Student: The target is 1,4-dihydroxy-2-naphthoyl-CoA hydrolase from Actinomycetota: MSGSALIDLEIESSTEGEVRARVPVTDGLKQPLGLVHGGVYAVIADALTAGDGRVVTSQTSFLRPVVSGTMAVVARRRHSGRTTAVWETDVADGEGRLCAVVRTTVARG

The starting nanobody, numbered sequentially, is: QLQLVESGGGLVQAGGSMRLSCAASRNVENYLVGWHRQAPGKQRELVAKIIPLIEYYADSVKGRFTISRDNTKNTVYLQMNSLKVEDTAVYYCAAERLGYLEEYWGQGTQVTVSS

In silico complex, binder last:
Amino acid sequence: MSGSALIDLEIESSTEGEVRARVPVTDGLKQPLGLVHGGVYAVIADALTAGDGRVVTSQTSFLRPVVSGTMAVVARRRHSGRTTAVWETDVADGEGRLCAVVRTTVARG
Amino acid sequence: QLQLVESGGGLVQAGGSMRLSCAASRNVENYLVGWHRQAPGKQRELVAKIIPLIEYYADSVKGRFTISRDNTKNTVYLQMNSLKVEDTAVYYCAAERLGYLEEYWGQGTQVTVSS
């Protein structure tokens, strides 16, 4: 029945090894205490790195809660090998404060 | 080189349904695939897009259109329900590989909704 995405992800730019996006904070992204659910950051990172291959590991560091506004997201490729790539995705709140970092290893090929 | 071919367009009465298909010449699982449309005299606009785990819909089509994919057939679909005359447009399929300078477009398929 649902045709609407939970995460409203707007791609701002996509260049070699770097993807920038914005994600508005909606109620659907929040856990019961009103903070963006921690799993949201991993979902965002997976979407932004999908062009490099399939995710095989993912690690999120939670640095500051996000409660409202629009998240600014930058995914950067930190390593590019024959069979694997490593990306780091920085998530900042609307005031530019770093709130989460996701490290993602993707299998190529 | 990735080729995209749209099909499924045509004439339909308002309130009706139609499914568009975008057949890719190879696997597009790792691509951001989207449907765009352009009505006469208007700018091309994004209608829906899909990438693993995420779907997006323009406000004008939310609840009426559904994007989906079948990776075994390298095909992305746009199911259009409750069609309105204002949905009349040429619909294009596009694929972009995030983190690369790589974008491909189909030639378009006409959808005409009559009242």

Where does it sit?

Tutor: Its CDR2 meets the target's N-terminal stretch and the helix around A47, while CDR3 reaches between target residues S14 and D52. All structures and outcomes here are computed, not measured. Each variant mutates the best nanobody so far, called the reference, and is compared with it.

Student: What does E55V+L98M+Y100T do?

Tutor: Binder E55 grazes target G3, A5 and I7, L98 contacts target I11 and L48, and Y100 hydrogen-bonds to target D52. The variant comes out far behind in the prediction, with no reliable pose to explain why.

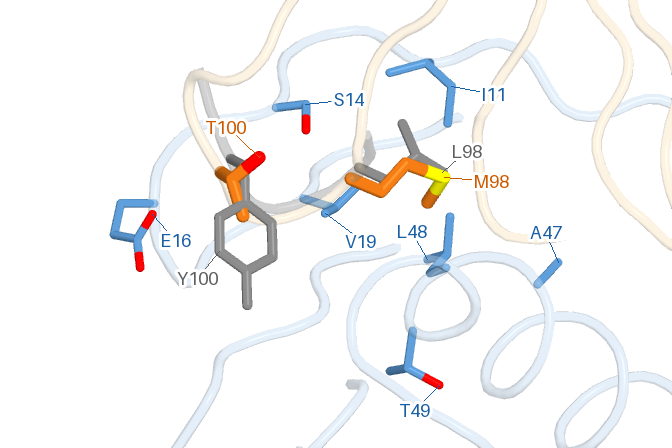
L98M+Y100T near target I11 and L48, with old side chains gray, new ones orange and target residues blue. These views use one predicted model apiece and draw its polar contacts as dashes; the text counts only contacts that most of the models share.

Student: And E55V alone, replacing that lightly touching glutamate?

Tutor: It comes out ahead in the prediction and becomes the reference. Valine only brushes target A5, so the benefit may come from removing a negative charge near an acidic stretch of the target.

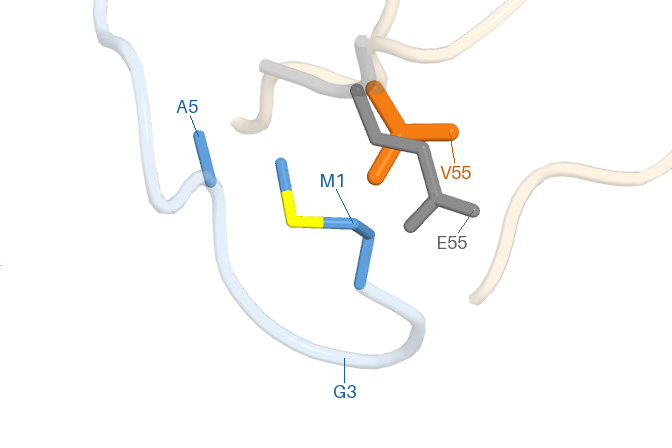
E55V beside target M1, G3 and A5.

Student: What about N30V+K49F+G99D?

Tutor: Binder N30 touches target G51, K49 hydrogen-bonds to target L9's backbone, and G99's backbone bonds to target S14, G17 and R77. This falls far behind, without a dependable pose. Aspartate may not fit where glycine sits, though any of the three could be responsible.

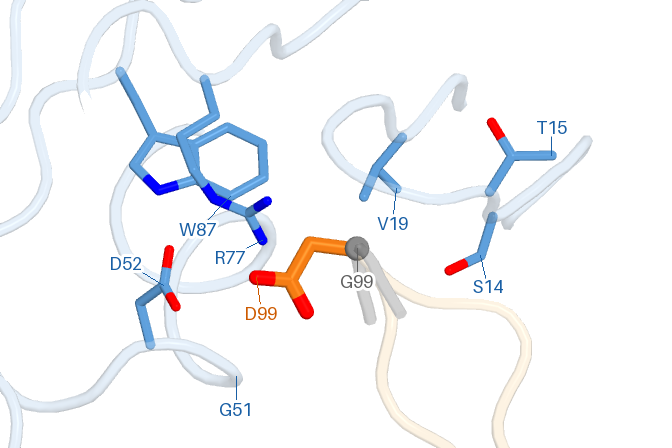
G99D laid onto the reference pose, near target S14, V19 and R77.

Student: How does L53T+G99H+Y100H fare?

Tutor: Binder L53 rests against target V43 and D46, G99 makes those backbone bonds, and Y100 bonds to target D52 and R108. The prediction puts it far behind and cannot place it confidently. Histidine may crowd the glycine's site.

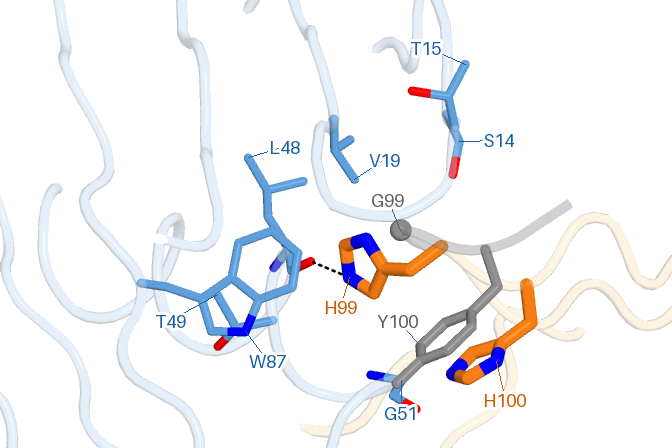
G99H+Y100H near target S14, V19 and W87.

Student: And I51M+R97Y?

Tutor: Binder I51 lies against target A47 and A50, and R97 hydrogen-bonds to target G51's backbone. The pair lands far behind. Its pose is uncertain, so a poor fit against the helix is only a guess.

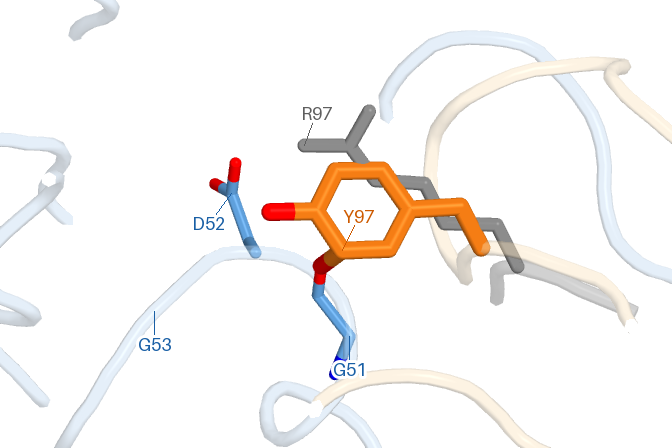
R97Y beside target G51, D52 and G53.

Student: What happens with G99N+L101N?

Tutor: Binder G99 bonds through its backbone, and L101 touches target T15. This comes out far behind, with no trustworthy pose. Asparagine at 99 might distort the loop, but its effect isn't isolated.

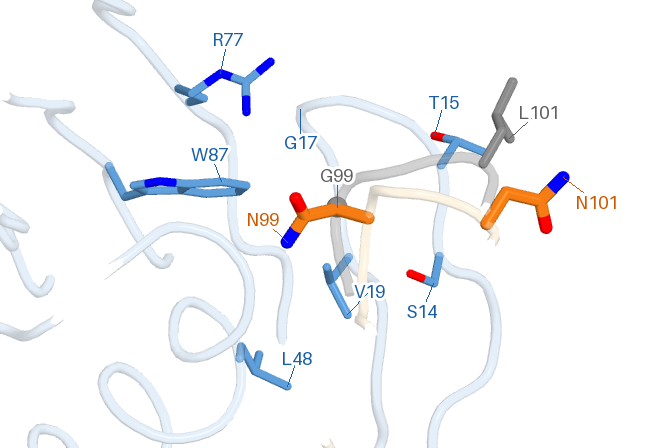
G99N+L101N near target S14, T15 and G17.

Student: And R97K+Y100R?

Tutor: Binder R97 bonds to target G51, and Y100 to target D52 and R108. The variant ranks far behind in the prediction. Lysine loses the hydrogen bond. The new arginine forms salt bridges with target E16 and D52 but approaches target R77 and R108, where repulsion may offset the gain. Binder G99 also loses its bond to target R77.

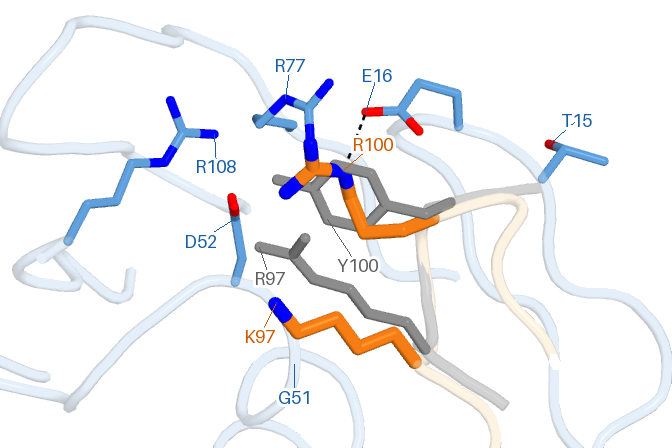
R97K+Y100R among target E16, G51, D52, R77 and R108.

Student: How about K49V+I54W?

Tutor: Binder K49 hydrogen-bonds to target L9's backbone, and I54 contacts target I7 and L9. The prediction leaves this far behind, with no settled pose. Valine's side chain cannot make that bond, and tryptophan may be too bulky.

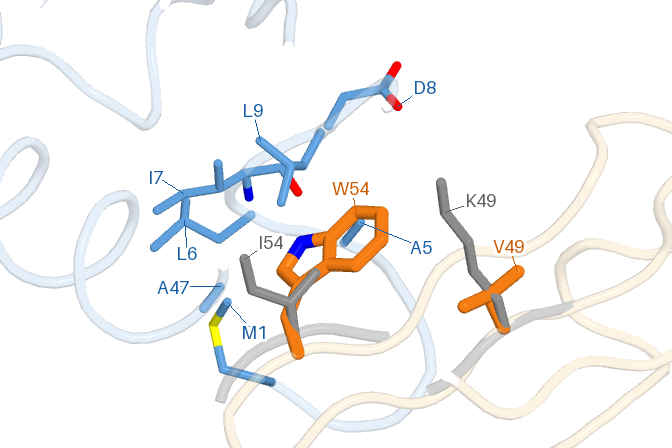
K49V+I54W laid onto the reference pose, near target I7, L9 and A47.

Student: What about P52K+I54L?

Tutor: Binder P52 touches target A50, and I54 contacts target I7 and L9. This comes out far ahead in the prediction and is the new reference. Lysine meets target D46 and A47, while leucine adds target V43, I44 and A47. Binder V55 gains backbone hydrogen bonds with target I7 and L9. Fuller hydrophobic packing and strand-like pairing probably help, though neither mutation can take sole credit.

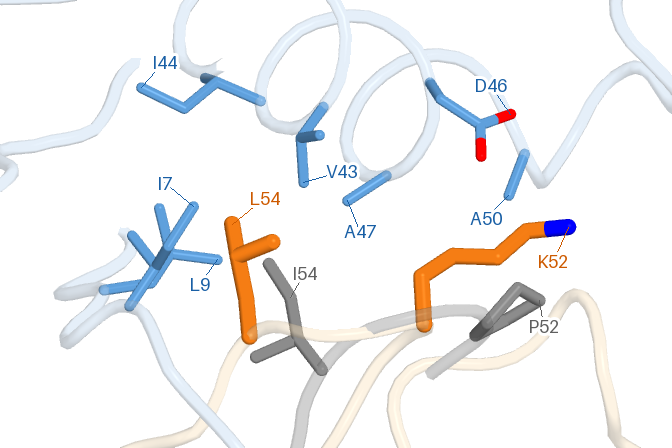
P52K+I54L among target I7, L9, V43, I44, D46 and A47.

Student: What does Y100L do?

Tutor: Binder Y100 now hydrogen-bonds to target D52, R77 and R108. The prediction comes out about level, so the reference stays. Leucine nestles against target G51 and D52, and neighboring binder residues gain contacts, perhaps compensating for the lost bonds.

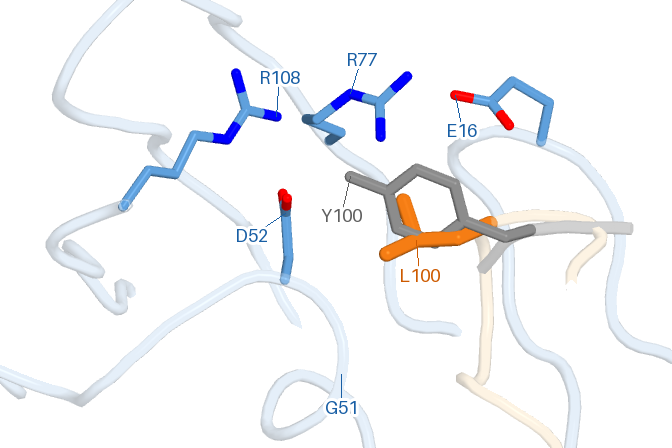
Y100L near target G51, D52, R77 and R108.

Student: And Y56Q+R97K+Y100R?

Tutor: Binder Y56 rests on target L9 and E10, R97 bonds to target G51, and Y100 to target D52, R77 and R108. The trio comes out ahead and becomes the reference. Glutamine adds a hydrogen bond to target I11's backbone, arginine again bridges target E16 and D52 despite the nearby positive charges, and binder K52 gains a salt bridge with target D46. Since R97K+Y100R falls far behind on the earlier reference, the difference probably lies in Y56Q, the P52K+I54L background, or both.

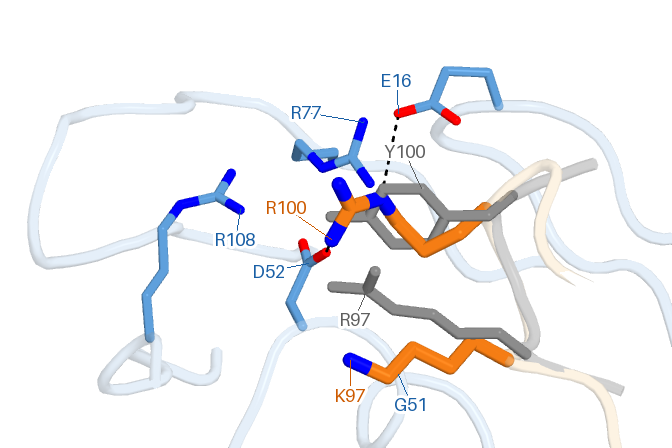
R97K+Y100R beside target E16, G51, D52, R77 and R108.

Student: Where does L53I+L54I+L101I land?

Tutor: Binder L53 touches target L6 and V43, L54 touches target I7, L9 and A47, and L101's backbone bonds to target E16. It lands far behind in the prediction. The backbone bonds survive, but I53 trades target L6 for I7, and I54 trades target I7 for I44. Branching nearer the backbone may fit less well, though these small shifts hardly explain so large a drop.

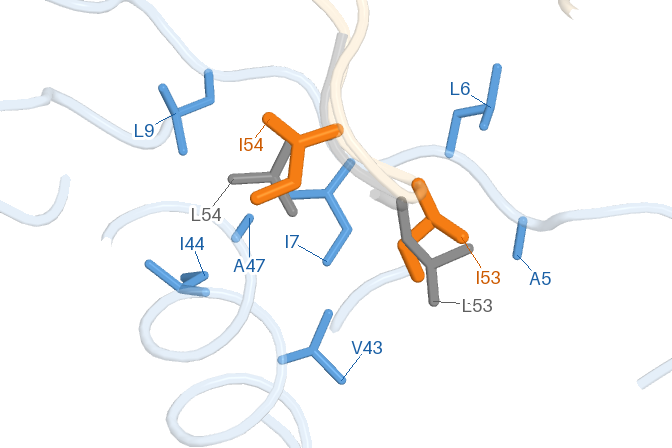
L53I+L54I among target L6, I7, L9, V43 and I44.

Student: What about V55I+G99T?

Tutor: Binder V55 touches target L6 and pairs with target I7 and L9, while G99 bonds to target S14, G17 and R77. This comes out behind. Isoleucine keeps valine's contacts, whereas threonine meets target V19 and W87 and loses the bonds to target G17 and R77. That suggests a side chain at 99 displaces the loop.

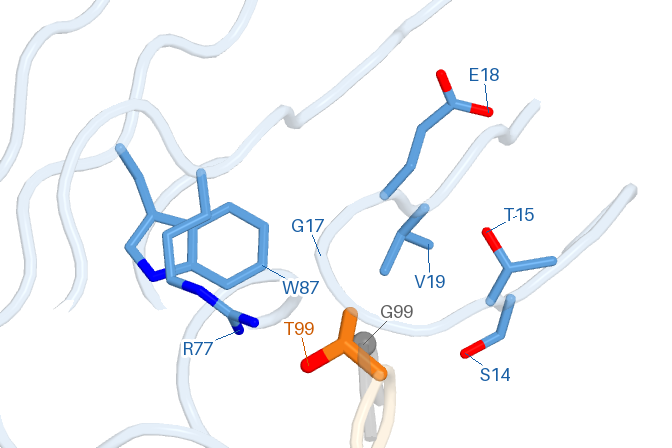
G99T near target S14, G17, V19, R77 and W87.

Student: And K52M+Q56A?

Tutor: Binder K52 has its salt bridge with target D46, and Q56 contacts target L9, E10 and I11. The prediction places the pair far behind. Methionine keeps only a contact with target A47, and alanine scarcely reaches target L9. Losing both the salt bridge and glutamine's hydrogen bond is a likely cause.

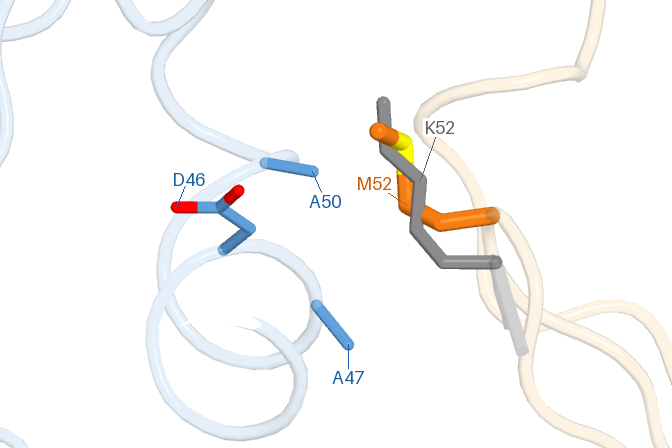
K52M beside target D46, A47 and A50.

Student: How does I51T+G99L+R100N do?

Tutor: Binder I51 touches target A47, G99 makes its backbone bonds, and R100 bridges target E16 and D52. It falls far behind, with no pose firm enough to read. Crowding at 99 and lost charge pairing are both plausible.

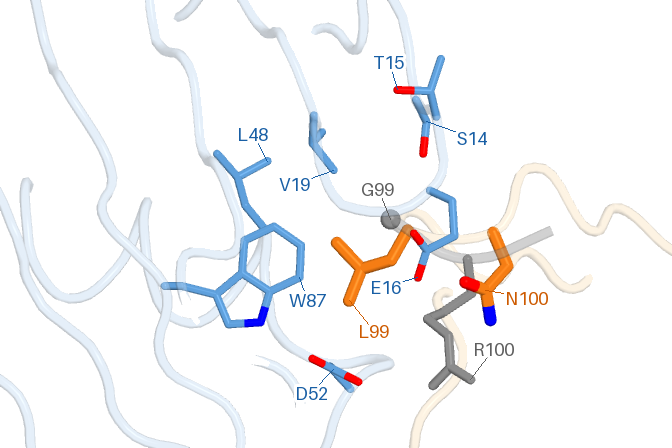
G99L+R100N near target S14, E16, V19 and D52.

Student: What does Q56R do by itself?

Tutor: Binder Q56 lies on target L9 and E10 and bonds to target I11's backbone. The mutation comes out behind in the prediction. Arginine keeps the packing and gains a salt bridge with target D8, which apparently fails to repay the lost hydrogen bond and binder K49's lost contact with target I11.

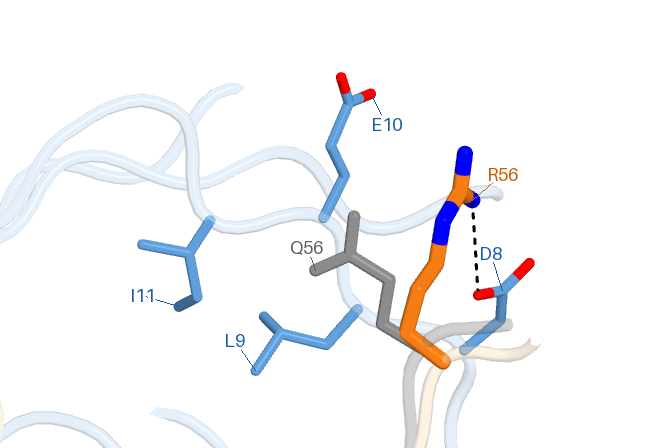
Q56R beside target D8, L9, E10 and I11.

Student: And L98Q+L101E?

Tutor: Binder L98 sits among target I11, V19 and L48, and L101's backbone bonds to target E16. This ends up far behind. Glutamine bonds to target S14 but gives up the hydrophobic contacts, probably a poor trade. Glutamate only skims target T15 and E16, perhaps repelled by the latter.

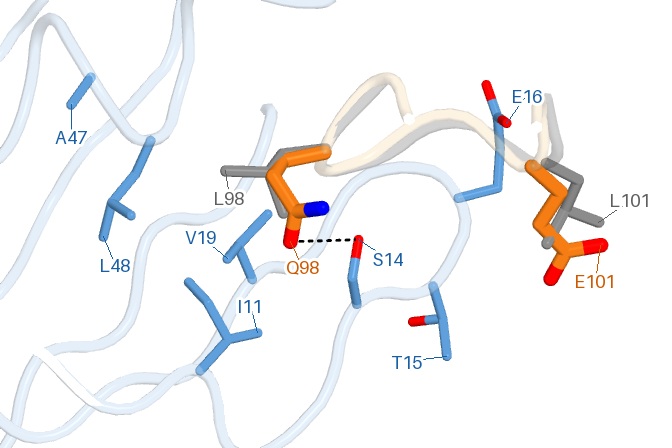
L98Q+L101E near target I11, S14, E16, V19 and L48.

Student: What about L53Y+Q56Y+K97N?

Tutor: Binder L53 touches target L6 and V43, Q56 bonds to target I11, and K97 rests on target G51. The variant comes out far behind in the prediction. Asparagine still meets target G51, but Y53 loses target L6 and Y56 lacks the hydrogen bond. Either loss may contribute.

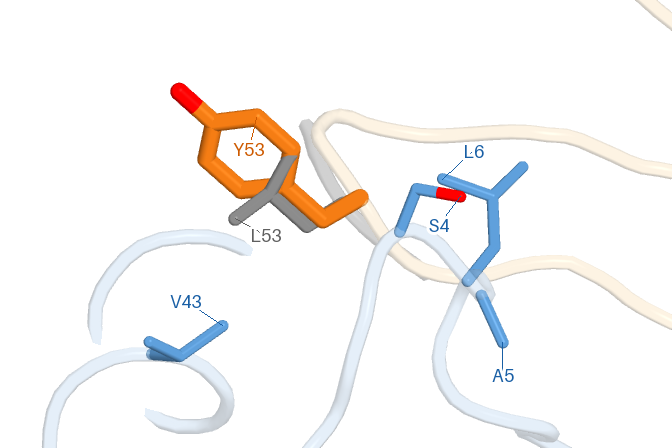
L53Y near target S4, A5, L6 and V43.

Student: Which design is best overall?

Tutor: The one carrying P52K+I54L+E55V+Y56Q+R97K+Y100R, which comes out far ahead of the start, with a confidently predicted interface. Its sequence is: QLQLVESGGGLVQAGGSMRLSCAASRNVENYLVGWHRQAPGKQRELVAKIIKLLVQYADSVKGRFTISRDNTKNTVYLQMNSLKVEDTAVYYCAAEKLGRLEEYWGQGTQVTVSS

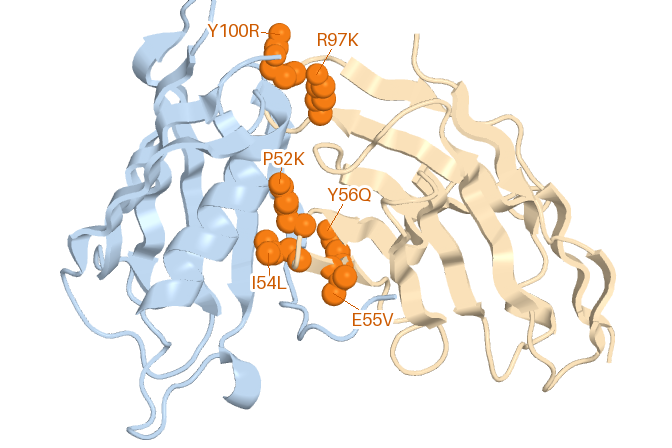
The final complex, with the target pale blue, the binder pale orange and side chains that differ from the start as orange spheres.

Student: So what does this target want from a binder?

Tutor: In CDR2, the predictions favor leucines at 53 and 54 against the target's hydrophobic N-terminal stretch and helix, with valine at 55 pairing backbone to backbone. They also favor lysine at 52 facing target D46, and glutamine at 56 reaching target I11's backbone.

In CDR3, they favor leucine at 98 among target I11, V19 and L48, and glycine at 99. Every variant replacing that glycine falls behind, though always alongside other mutations. Position 100 looks more tolerant: leucine matches tyrosine, while arginine, paired with lysine at 97, depends on the rest of the design.

The predictions argue against a side chain at 99, a polar residue at 98, negative charge at 55 or 101, and swapping the interface leucines for isoleucine or aromatics, with the caution that most of these lessons come from combined mutations.